# Editing a nanobody against an Acinetobacter tetratricopeptide repeat protein

The target was a tetratricopeptide repeat family protein from the Acinetobacter calcoaceticus/baumannii complex. Its binding site lay mostly on helices, with some loop residues, and mixed nonpolar side chains with charged ones.

Target sequence: MTSGEDEKIKQTLAPLIPEIKKVTAKKQREMALMNIYMLSGMYKEAYELNEQQIKEKPLPQRIMFRCTLLEKLNEAKVKIQQCHEASAQLIQTELSKSSSKNDPQYRDAQFVYLTEMYKAGHTDYKAKIQKFIDETKDVASKDKYKSLYDADIESFYGTDSPNYVPESLK

The binder was a nanobody of 114 residues, numbered sequentially along the chain.

Starting sequence: QVQLVESGGGLVQAEGSLRLSCLVSGDIFDYALLGWYRQAPGKQREFVARIYGDSKIKYADSVRGRFTISKDNSKKTLYLQMGSLQPEDTAVYYCRLIFFGDYWGQGTQVTVSS

The predicted pose of the binder on its target:
């Protein structure tokens, strides 16, 4: 979004923020705030809200979003790589607390850990991600991880080819 | 619960244009890998286009230059602008959303007459 378009959108939406902050339903309030921040180019405010949400519960999607917000803030590549390293360490800490390695959320967090380590500059993790995907037994999960890998890391599994059929549909 | 609803399909003559829309209910649209797929009669469902984040876009070779994927985060809507349509583009078109879950729409029919 261009700077002129961002400013016009901000002028329209930012006046709503004080009333939205009065909304007592926490999930609805935070979702509306995040929508306005992202649409208005208020990425510092989005970052701070996401940091609060991580502190309350460090869900993988919240951790992944942190580094995306630093990109939108135009931070240096080194700082973005450091974000990925820090996010990987946070995820690893949460994984060490888990009492069940059979939880679907556990495997999703493992996938995020591996991709964050790769994005942090640990190039040997590309092969580790591929091994993790190849060893995934659940067909729907394996297809999901392949699609995410191809979109986020590199075209490898062919999920972006014209002949691709998601294995979950076979 | 996440629901995806496609619209904008129909009958169009060759070289015509259509715009498909996919409305997403739920709060995960902004973070997701979003895509369009299609399935012609008697064929397997195939990749058409995907967008991850706001800028990581990929197209199937057969549609590059003719189709444009985009999204509007405020409307939670994924789009596919289809131009220079050919009879080979005739298919049911599906939107897909991946964000720790993997969701598909019901599909919208596109028919291109010669």
């Amino acid at each position: 979004m261009t700077s002129g378009e961002d400013e016009k959108i901000k002028q329209t939406l930012a006046p709503l923020i004080p009333e939205i902050k009065k909304v007592t339903a926490k999930k609805q309030r935070e979702m509306a705030l995040m929508n306005i921040y992202m649409l208005s180019g208020m990425y510092k405010e989005a970052y701070e809200l996401n940091e609060q949400q991580i502190k309350e519960k460090p869900l993988p999607q919240r951790i992944m979003f942190r580094c995306t917000l630093l990109e939108k803030l135009n931070e240096a590549k080194v700082k973005i790589q450091q974000c990925h390293e820090a996010s990987a360490q946070l995820i690893q800490t949460e994984l060490s607390k888990s009492s069940s390695k059979n939880d679907p959320q556990y495997r999703d967090a493992q996938f995020v850990y591996l991709t964050e380590m790769y994005k942090a500059g640990h190039t040997d993790y590309k092969a580790k991600i591929q091994k993790f995907i190849d060893e995934t037994k659940d067909v729907a999960s394996k297809d999901k991880y392949k699609s995410l890998y191809d979109a986020d890391i590199e075209s490898f599994y062919g999920t972006d080819s014209p002949n691709y059929v998601p294995e979950s549909l076979k | 619960q996440v629901q995806l609803v496609e619209s904008g399909g129909g009958l169009v003559q060759a070289e015509g244009s259509l715009r498909l829309s996919c409305l997403v209910s739920g709060d995960i649209f902004d973070y997701a890998l979003l895509g369009w797929y299609r399935q012609a009669p008697g064929k397997q469902r195939e990749f058409v286009a995907r967008i991850y984040g706001d800028s990581k876009i990929k197209y199937a070779d057969s549609v590059r230059g003719r189709f444009t994927i985009s999204k509007d985060n405020s409307k939670k809507t994924l789009y596919l602008q289809m131009g220079s349509l050919q009879p080979e583009d005739t298919a049911v078109y599906y939107c897909r959303l991946i964000f720790f879950g993997d969701y598909w729409g019901q599909g919208t029919q596109v028919t291109v007459s010669s």

The nanobody met the site with its binding loops, CDR1, CDR2 and CDR3, and parts of its framework. Each trial edited the best design so far, called the template, and was compared with it. All structures and outcomes were computational predictions, untested by experiment.

## Trial 1: Tyr31Ala

Tyr31Ala kept the binder's predicted affinity about the same. In CDR1, Tyr31 had rested against target Phe65, whereas alanine found no steady partner. The salt bridge from binder Asp27 to target Lys27 also disappeared. Neither contact seemed essential, but with nothing gained the starting design remained the template.

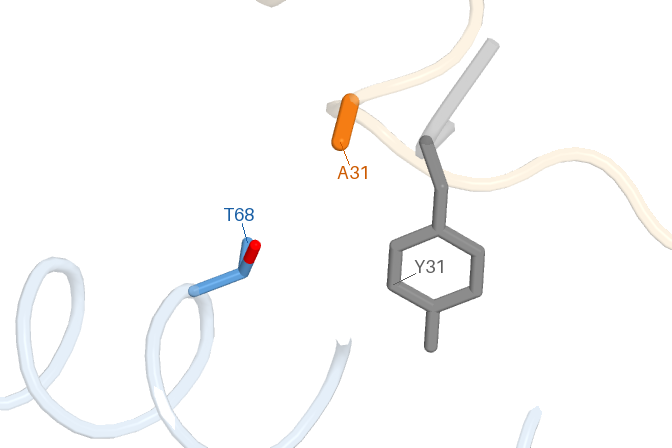
Tyr31Ala near target Thr68, with the old binder overlaid on the new pose, the old side chain gray, the new one orange and the target blue. The close-ups each come from a single predicted structure, whose polar contacts are dashed; the description keeps to bonds found in a majority of the models.

## Trial 2: Lys56Ile

Lys56Ile greatly weakened predicted affinity for the target. In CDR2, Lys56 had formed a salt bridge with target Asp152 and a hydrogen bond to its backbone. Isoleucine could supply neither, and the variant had no reliable placement on the target. A branched hydrocarbon may have been a poor neighbor for the carboxylate. The edit was dropped.

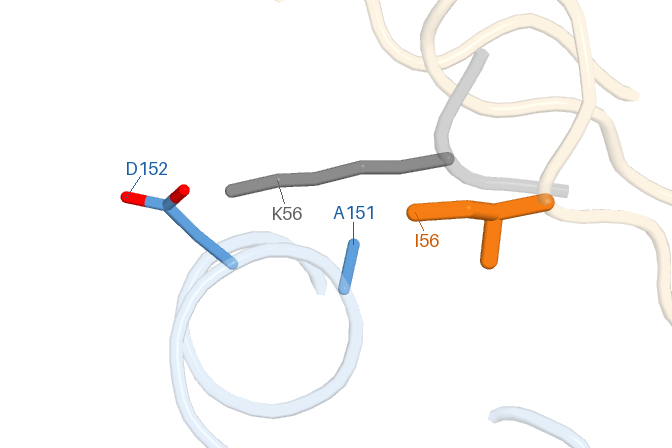
Lys56Ile beside target Ala151 and Asp152.

## Trial 3: Asp54Phe and Lys56Ser

With Asp54Phe and Lys56Ser, both in CDR2, the modelled grip was about as tight as before. Position 54 traded a salt bridge with target Lys72 for nonpolar packing against Met38 and Phe65. Ser56 gave up the bonds to target Asp152 and only grazed Ala151. Binder Lys76 also lost its hydrogen bond to target Asn35, and binder Phe100 left target Pro60.

Lys56 was therefore replaceable in this setting, perhaps because serine was small and polar, or because Phe54 compensated. Neither edit was kept.

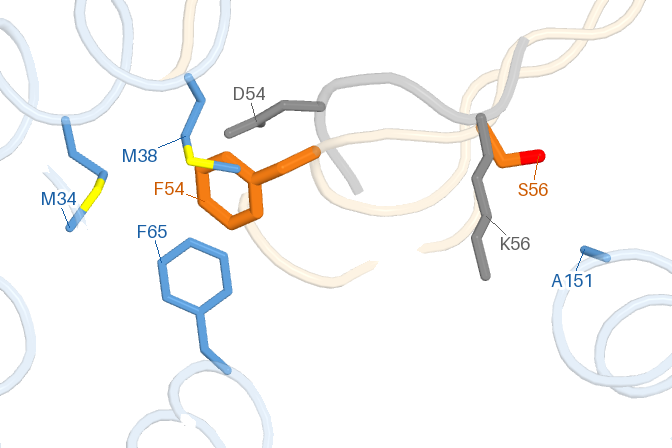
Asp54Phe and Lys56Ser with target Met34, Met38, Phe65 and Ala151, the old binder overlaid on the new pose.

## Trial 4: Ile98Tyr

With Ile98Tyr present, the binder's predicted hold loosened sharply. Ile98 in CDR3 had nestled against target Lys144 and Leu148, a natural setting for an aliphatic side chain, since much of lysine is hydrocarbon. Tyrosine yielded no dependable complex, possibly because its longer, rigid ring and hydroxyl did not fit. The template retained isoleucine.

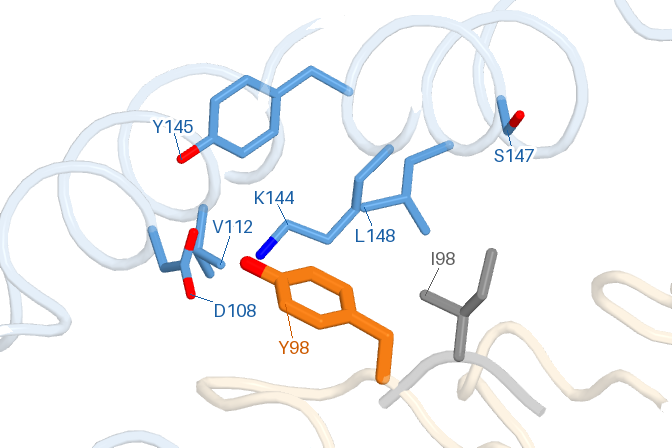
Ile98Tyr among target Asp108, Val112, Lys144, Tyr145, Ser147 and Leu148.

## Trial 5: Leu33Asp

The binder with Leu33Asp was expected to bind far less avidly than the template. Leu33 in CDR1 had covered target Ser147, Leu148 and Ala151, an uncharged patch of helix. The aspartate variant could not be placed with confidence. Burying a carboxylate there would probably have stripped away its water without offering a countercharge. The edit was discarded.

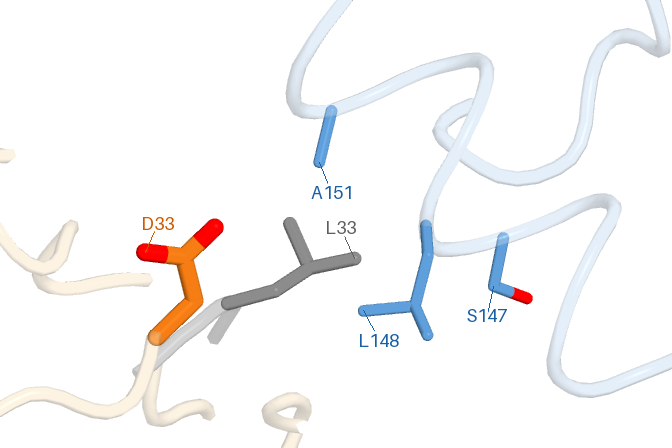
Leu33Asp facing target Ser147, Leu148 and Ala151.

## Trial 6: Leu33Asn and Phe100His

Together, Leu33Asn and Phe100His lowered predicted affinity by a wide margin. Phe100 in CDR3 had lain against target Pro60, Gln61, Asp108 and Val112, with its backbone hydrogen-bonded to target Lys144. Histidine offered a smaller, more polar ring, while Asn33 replaced the leucine on the helical patch with an amide.

No convincing binding arrangement emerged, and both edits were dropped. Lost nonpolar packing was a plausible cause, although the two effects could not be separated.

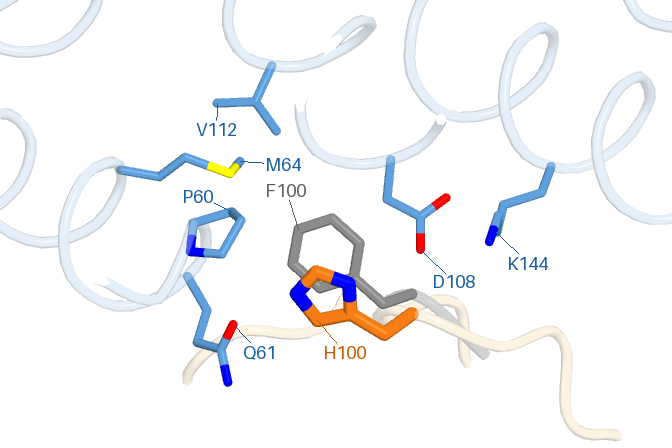
Phe100His with target Pro60, Gln61, Met64, Asp108, Val112 and Lys144, the variant overlaid on the earlier pose.

## Trial 7: Tyr31Ile and Tyr52Phe

Tyr31Ile with Tyr52Phe improved predicted affinity for the target. Ile31 in CDR1 preserved the contact with target Phe65 and added Thr68. Phe52 in CDR2 lay on target Ala151 and Asp152 as tyrosine had, so that packing needed no hydroxyl. Elsewhere, binder Phe99 gained target Met64, while binder Asp27 and Lys76 lost their respective bonds to target Lys27 and Asn35.

Better nonpolar packing may have outweighed those losses, but neither edit could be credited alone. Both entered the template.

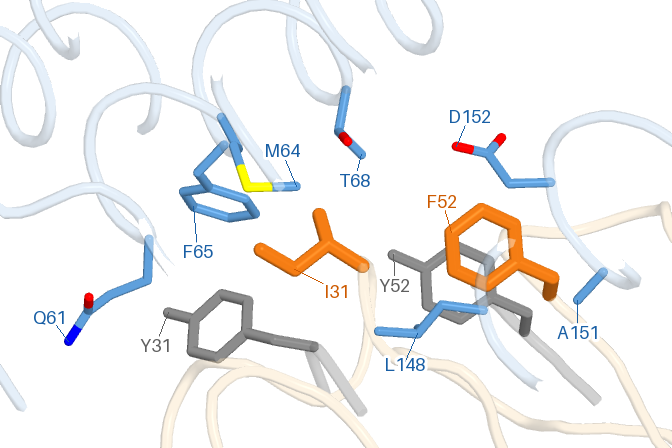
Tyr31Ile and Tyr52Phe with target Met64, Phe65, Thr68, Ala151 and Asp152.

## Trial 8: Phe99Glu

The Phe99Glu variant's computed grip was far looser than before. Phe99 in CDR3 had leaned on target Gln61 and Met64, and with glutamate the binder's position became uncertain. A flexible, charged side chain was probably a poor substitute for a broad ring against these uncharged residues. The template was unchanged.

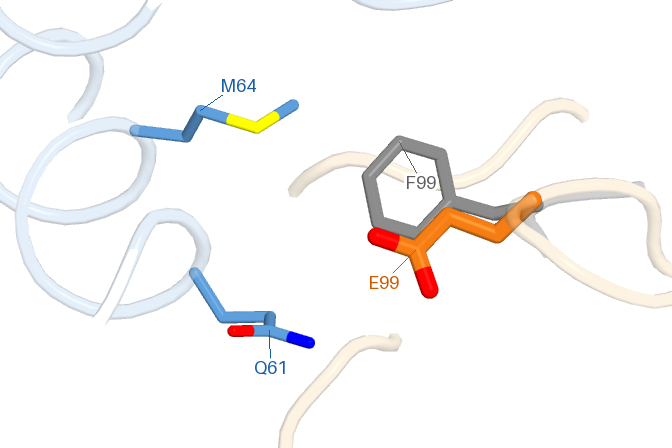
Phe99Glu beside target Gln61 and Met64.

## Trial 9: Asp27His

Once Asp27His was present, the binder's predicted hold tightened. Asp27 in CDR1 had no lasting target contact in this template, whereas histidine settled against target Met34, Met38 and Phe65. Its largely neutral aromatic ring probably suited that nonpolar patch better than a carboxylate did.

Binder Asp30 and Arg96 also gained hydrogen bonds to target Tyr43 and Ser147, respectively, and binder Lys76 reached target Leu39. Binder Lys56 lost its hydrogen bond to the backbone of target Asp152. His27 was carried forward.

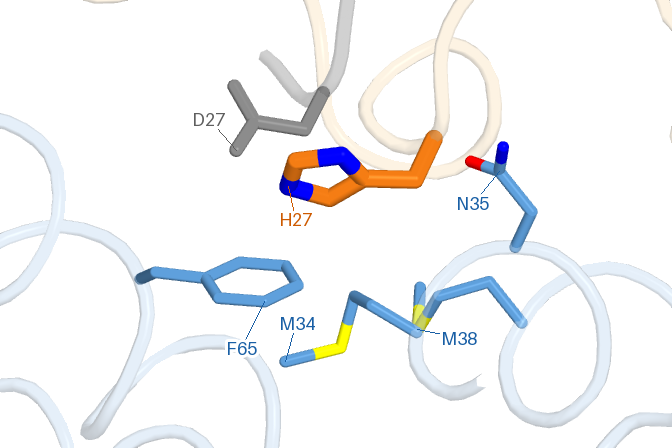
Asp27His with target Met34, Asn35, Met38 and Phe65.

## Trial 10: Phe99Asp

The binder with Phe99Asp was predicted to bind much less avidly than the template. Phe99 by now rested on target Met64 and Phe65, but aspartate merely brushed target Leu148. The disruption extended to CDR1, where His27 lost target Met34, Met38 and Phe65. Both acidic replacements had thus fared poorly, suggesting that position 99 needed nonpolar bulk or could not tolerate negative charge. Phenylalanine stayed.

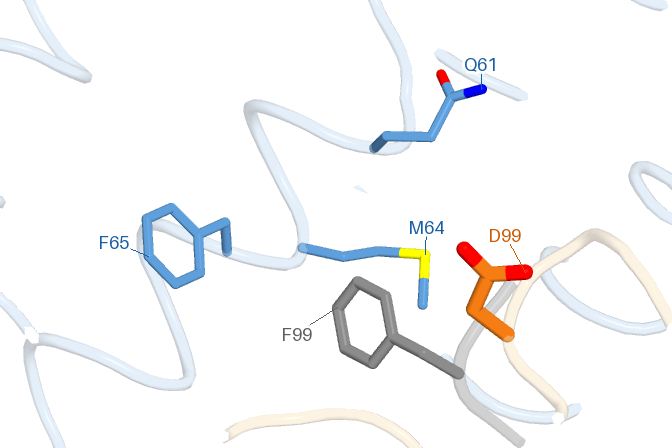
Phe99Asp near target Gln61, Met64 and Phe65.

## Trial 11: Arg96Asn

Arg96Asn lowered the binder's computed affinity steeply. Arg96 in CDR3 had made a salt bridge with target Asp143 and a hydrogen bond to Ser147. Asparagine, short and neutral, could not form the bridge and probably lacked the reach for the hydrogen bond. The variant gave no well-defined complex and was set aside.

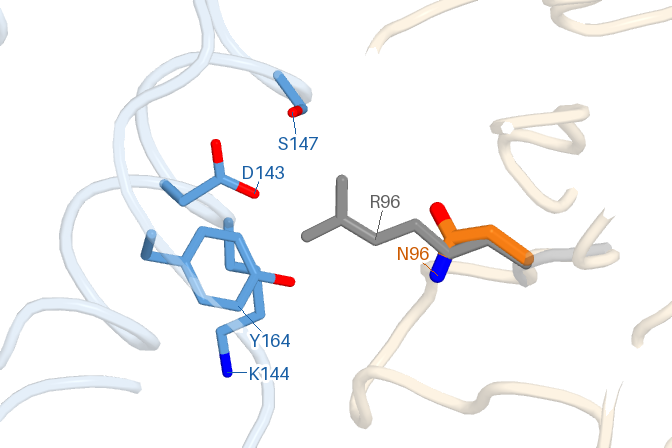
Arg96Asn with target Asp143, Lys144, Ser147 and Tyr164, the variant overlaid on the earlier pose.

## Trial 12: Asp102Asn

Asp102Asn severely weakened modelled affinity for the target. Asp102 in CDR3 had touched target Lys144 while sitting near the like charge of target Asp143. Neutralizing it might have relieved repulsion, yet the variant had no reliable binding position.

The contacts did not clearly explain this, although attraction to target Lys144 or a role in shaping the loop was possible. Aspartate was retained.

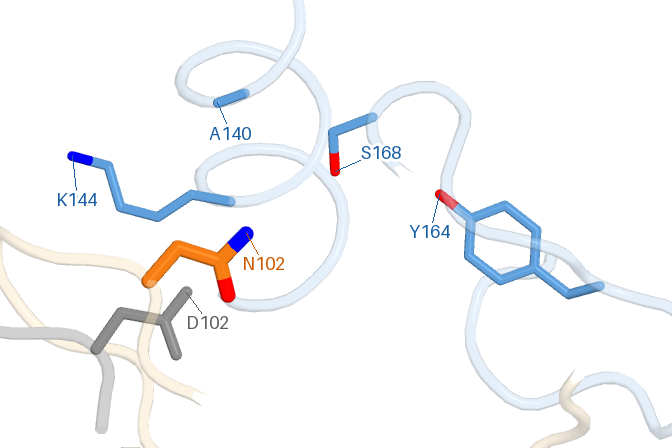
Asp102Asn near target Ala140, Lys144, Tyr164 and Ser168.

## Trial 13: Arg50Ile and Phe52Trp

The variant carrying Arg50Ile and Phe52Trp had a much looser predicted grip. Both CDR2 residues had contacted target Ala151, and Phe52 had also touched target Asp152. After the edits, no trustworthy arrangement was found. Isoleucine removed a positive charge near an acidic stretch of the target, and tryptophan may have crowded the helix. Either or both could have been responsible, and neither was kept.

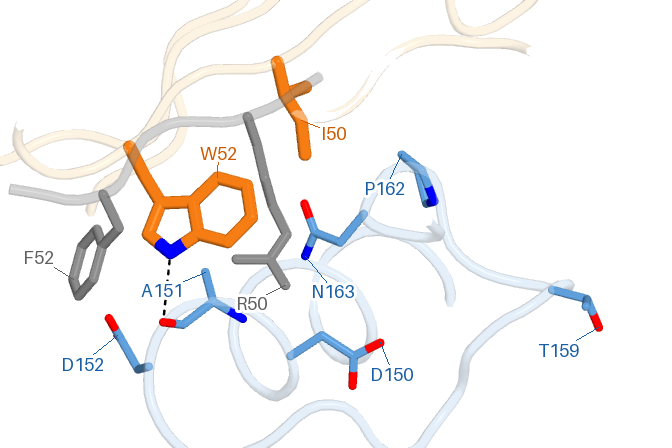
Arg50Ile and Phe52Trp with target Asp150, Ala151, Asp152 and Pro162.

## Trial 14: Asp30Gly and Asp54Tyr

With Asp30Gly and Asp54Tyr in place, the modelled hold loosened greatly. Asp30 in CDR1 had hydrogen-bonded to target Tyr43, and Asp54 in CDR2 had paired with target Lys72. The edits removed both carboxylates, and glycine may also have made CDR1 more flexible. The binder's placement was unresolved, as was each edit's share of the loss, and the template stood.

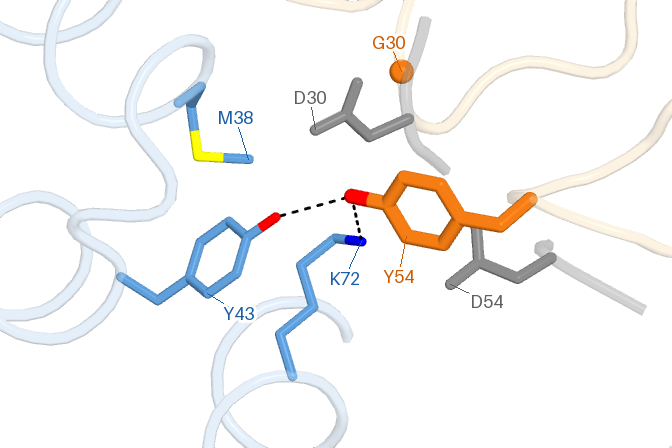
Asp30Gly and Asp54Tyr near target Met38, Tyr43 and Lys72.

## Trial 15: Asp54Tyr

The binder with Asp54Tyr alone was expected to bind far less avidly than the template. Tyr54 exchanged the salt bridge to target Lys72 for packing on Met38, Phe65 and Thr68, and the binder shifted. Its Lys56 regained the hydrogen bond to the backbone of target Asp152, and its Lys58 paired with target Asp160, but His27 lost target Met34, Met38 and Phe65.

Tyr54 and His27 appeared to compete for one patch. That could explain why Phe54 had been tolerated alongside Ser56 in trial 3, before His27 was introduced. The edit was dropped.

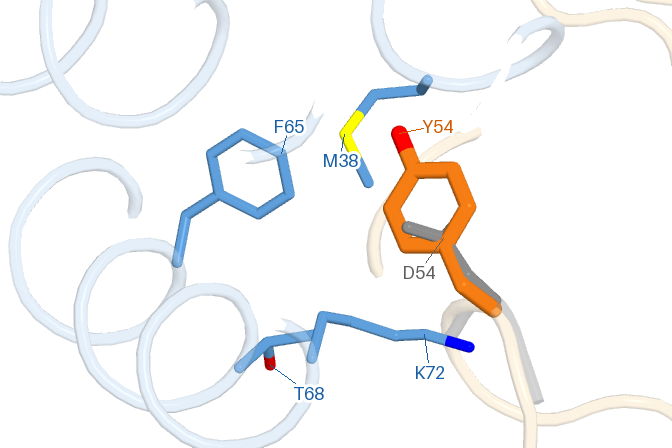
Asp54Tyr with target Met38, Phe65, Thr68 and Lys72, the old binder overlaid on the new pose.

## Trial 16: Gly101Phe

Gly101Phe raised the binder's predicted affinity. Gly101 in CDR3 had scarcely reached target Lys144, whereas phenylalanine lay against target Gln105, probably adding packing surface that glycine could not provide. The backbone of binder His27 also gained a hydrogen bond to target Asn35. Binder Asp54 lost its salt bridge with target Lys72, suggesting that the loss of this bridge alone did not explain trial 15. Phe101 was kept.

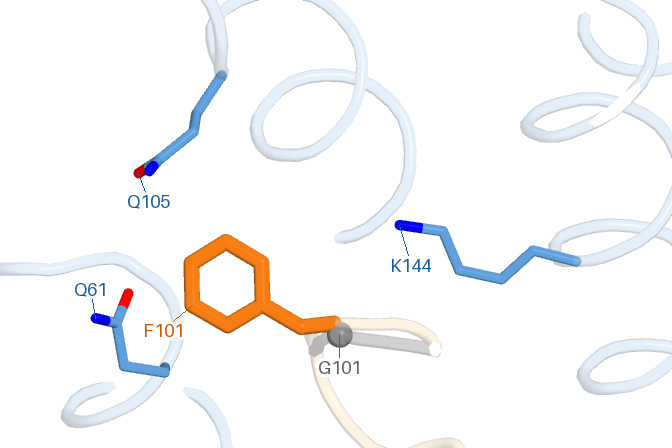
Gly101Phe near target Gln61, Gln105 and Lys144.

## The final design

The best design combined Asp27His, Tyr31Ile, Tyr52Phe and Gly101Phe. It was predicted to bind far better than the starting nanobody, with a confidently modelled interface.

Final sequence: QVQLVESGGGLVQAEGSLRLSCLVSGHIFDIALLGWYRQAPGKQREFVARIFGDSKIKYADSVRGRFTISKDNSKKTLYLQMGSLQPEDTAVYYCRLIFFFDYWGQGTQVTVSS

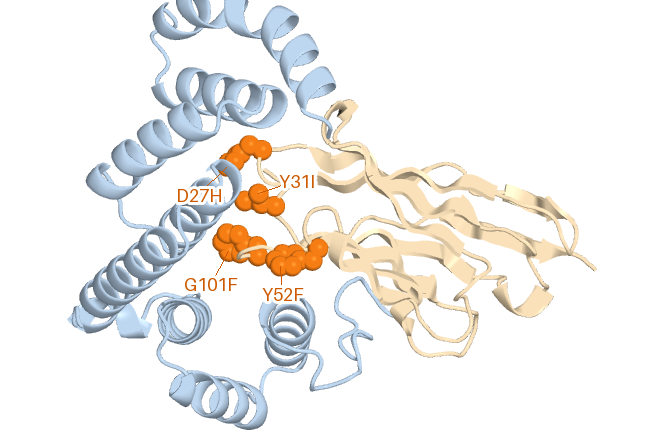
The final complex, with the target pale blue, the binder pale orange and the side chains changed from the start as orange spheres.

## What this target wanted from a binder

The predictions favored a largely nonpolar core. Aliphatic binder residues Leu33 and Ile98 covered the helix around target Leu148. Aromatic CDR3 residues extended the packing, with Phe99 on target Met64 and Phe65, Phe100 between target Pro60 and Val112, and Phe101 on target Gln105. Binder His27 suited the patch at target Met34, Met38 and Phe65, while Ile31 and Phe52 were favored as a pair.

Around this core, the predictions favored keeping binder Arg96 opposite target Asp143, aspartate at binder position 102 despite the nearby like charge, and probably a polar residue at 56. They argued against acids at binder positions 33 and 99, tyrosine at 98, Ile50 combined with Trp52, and a tyrosine at 54 reaching for the patch that His27 already occupied.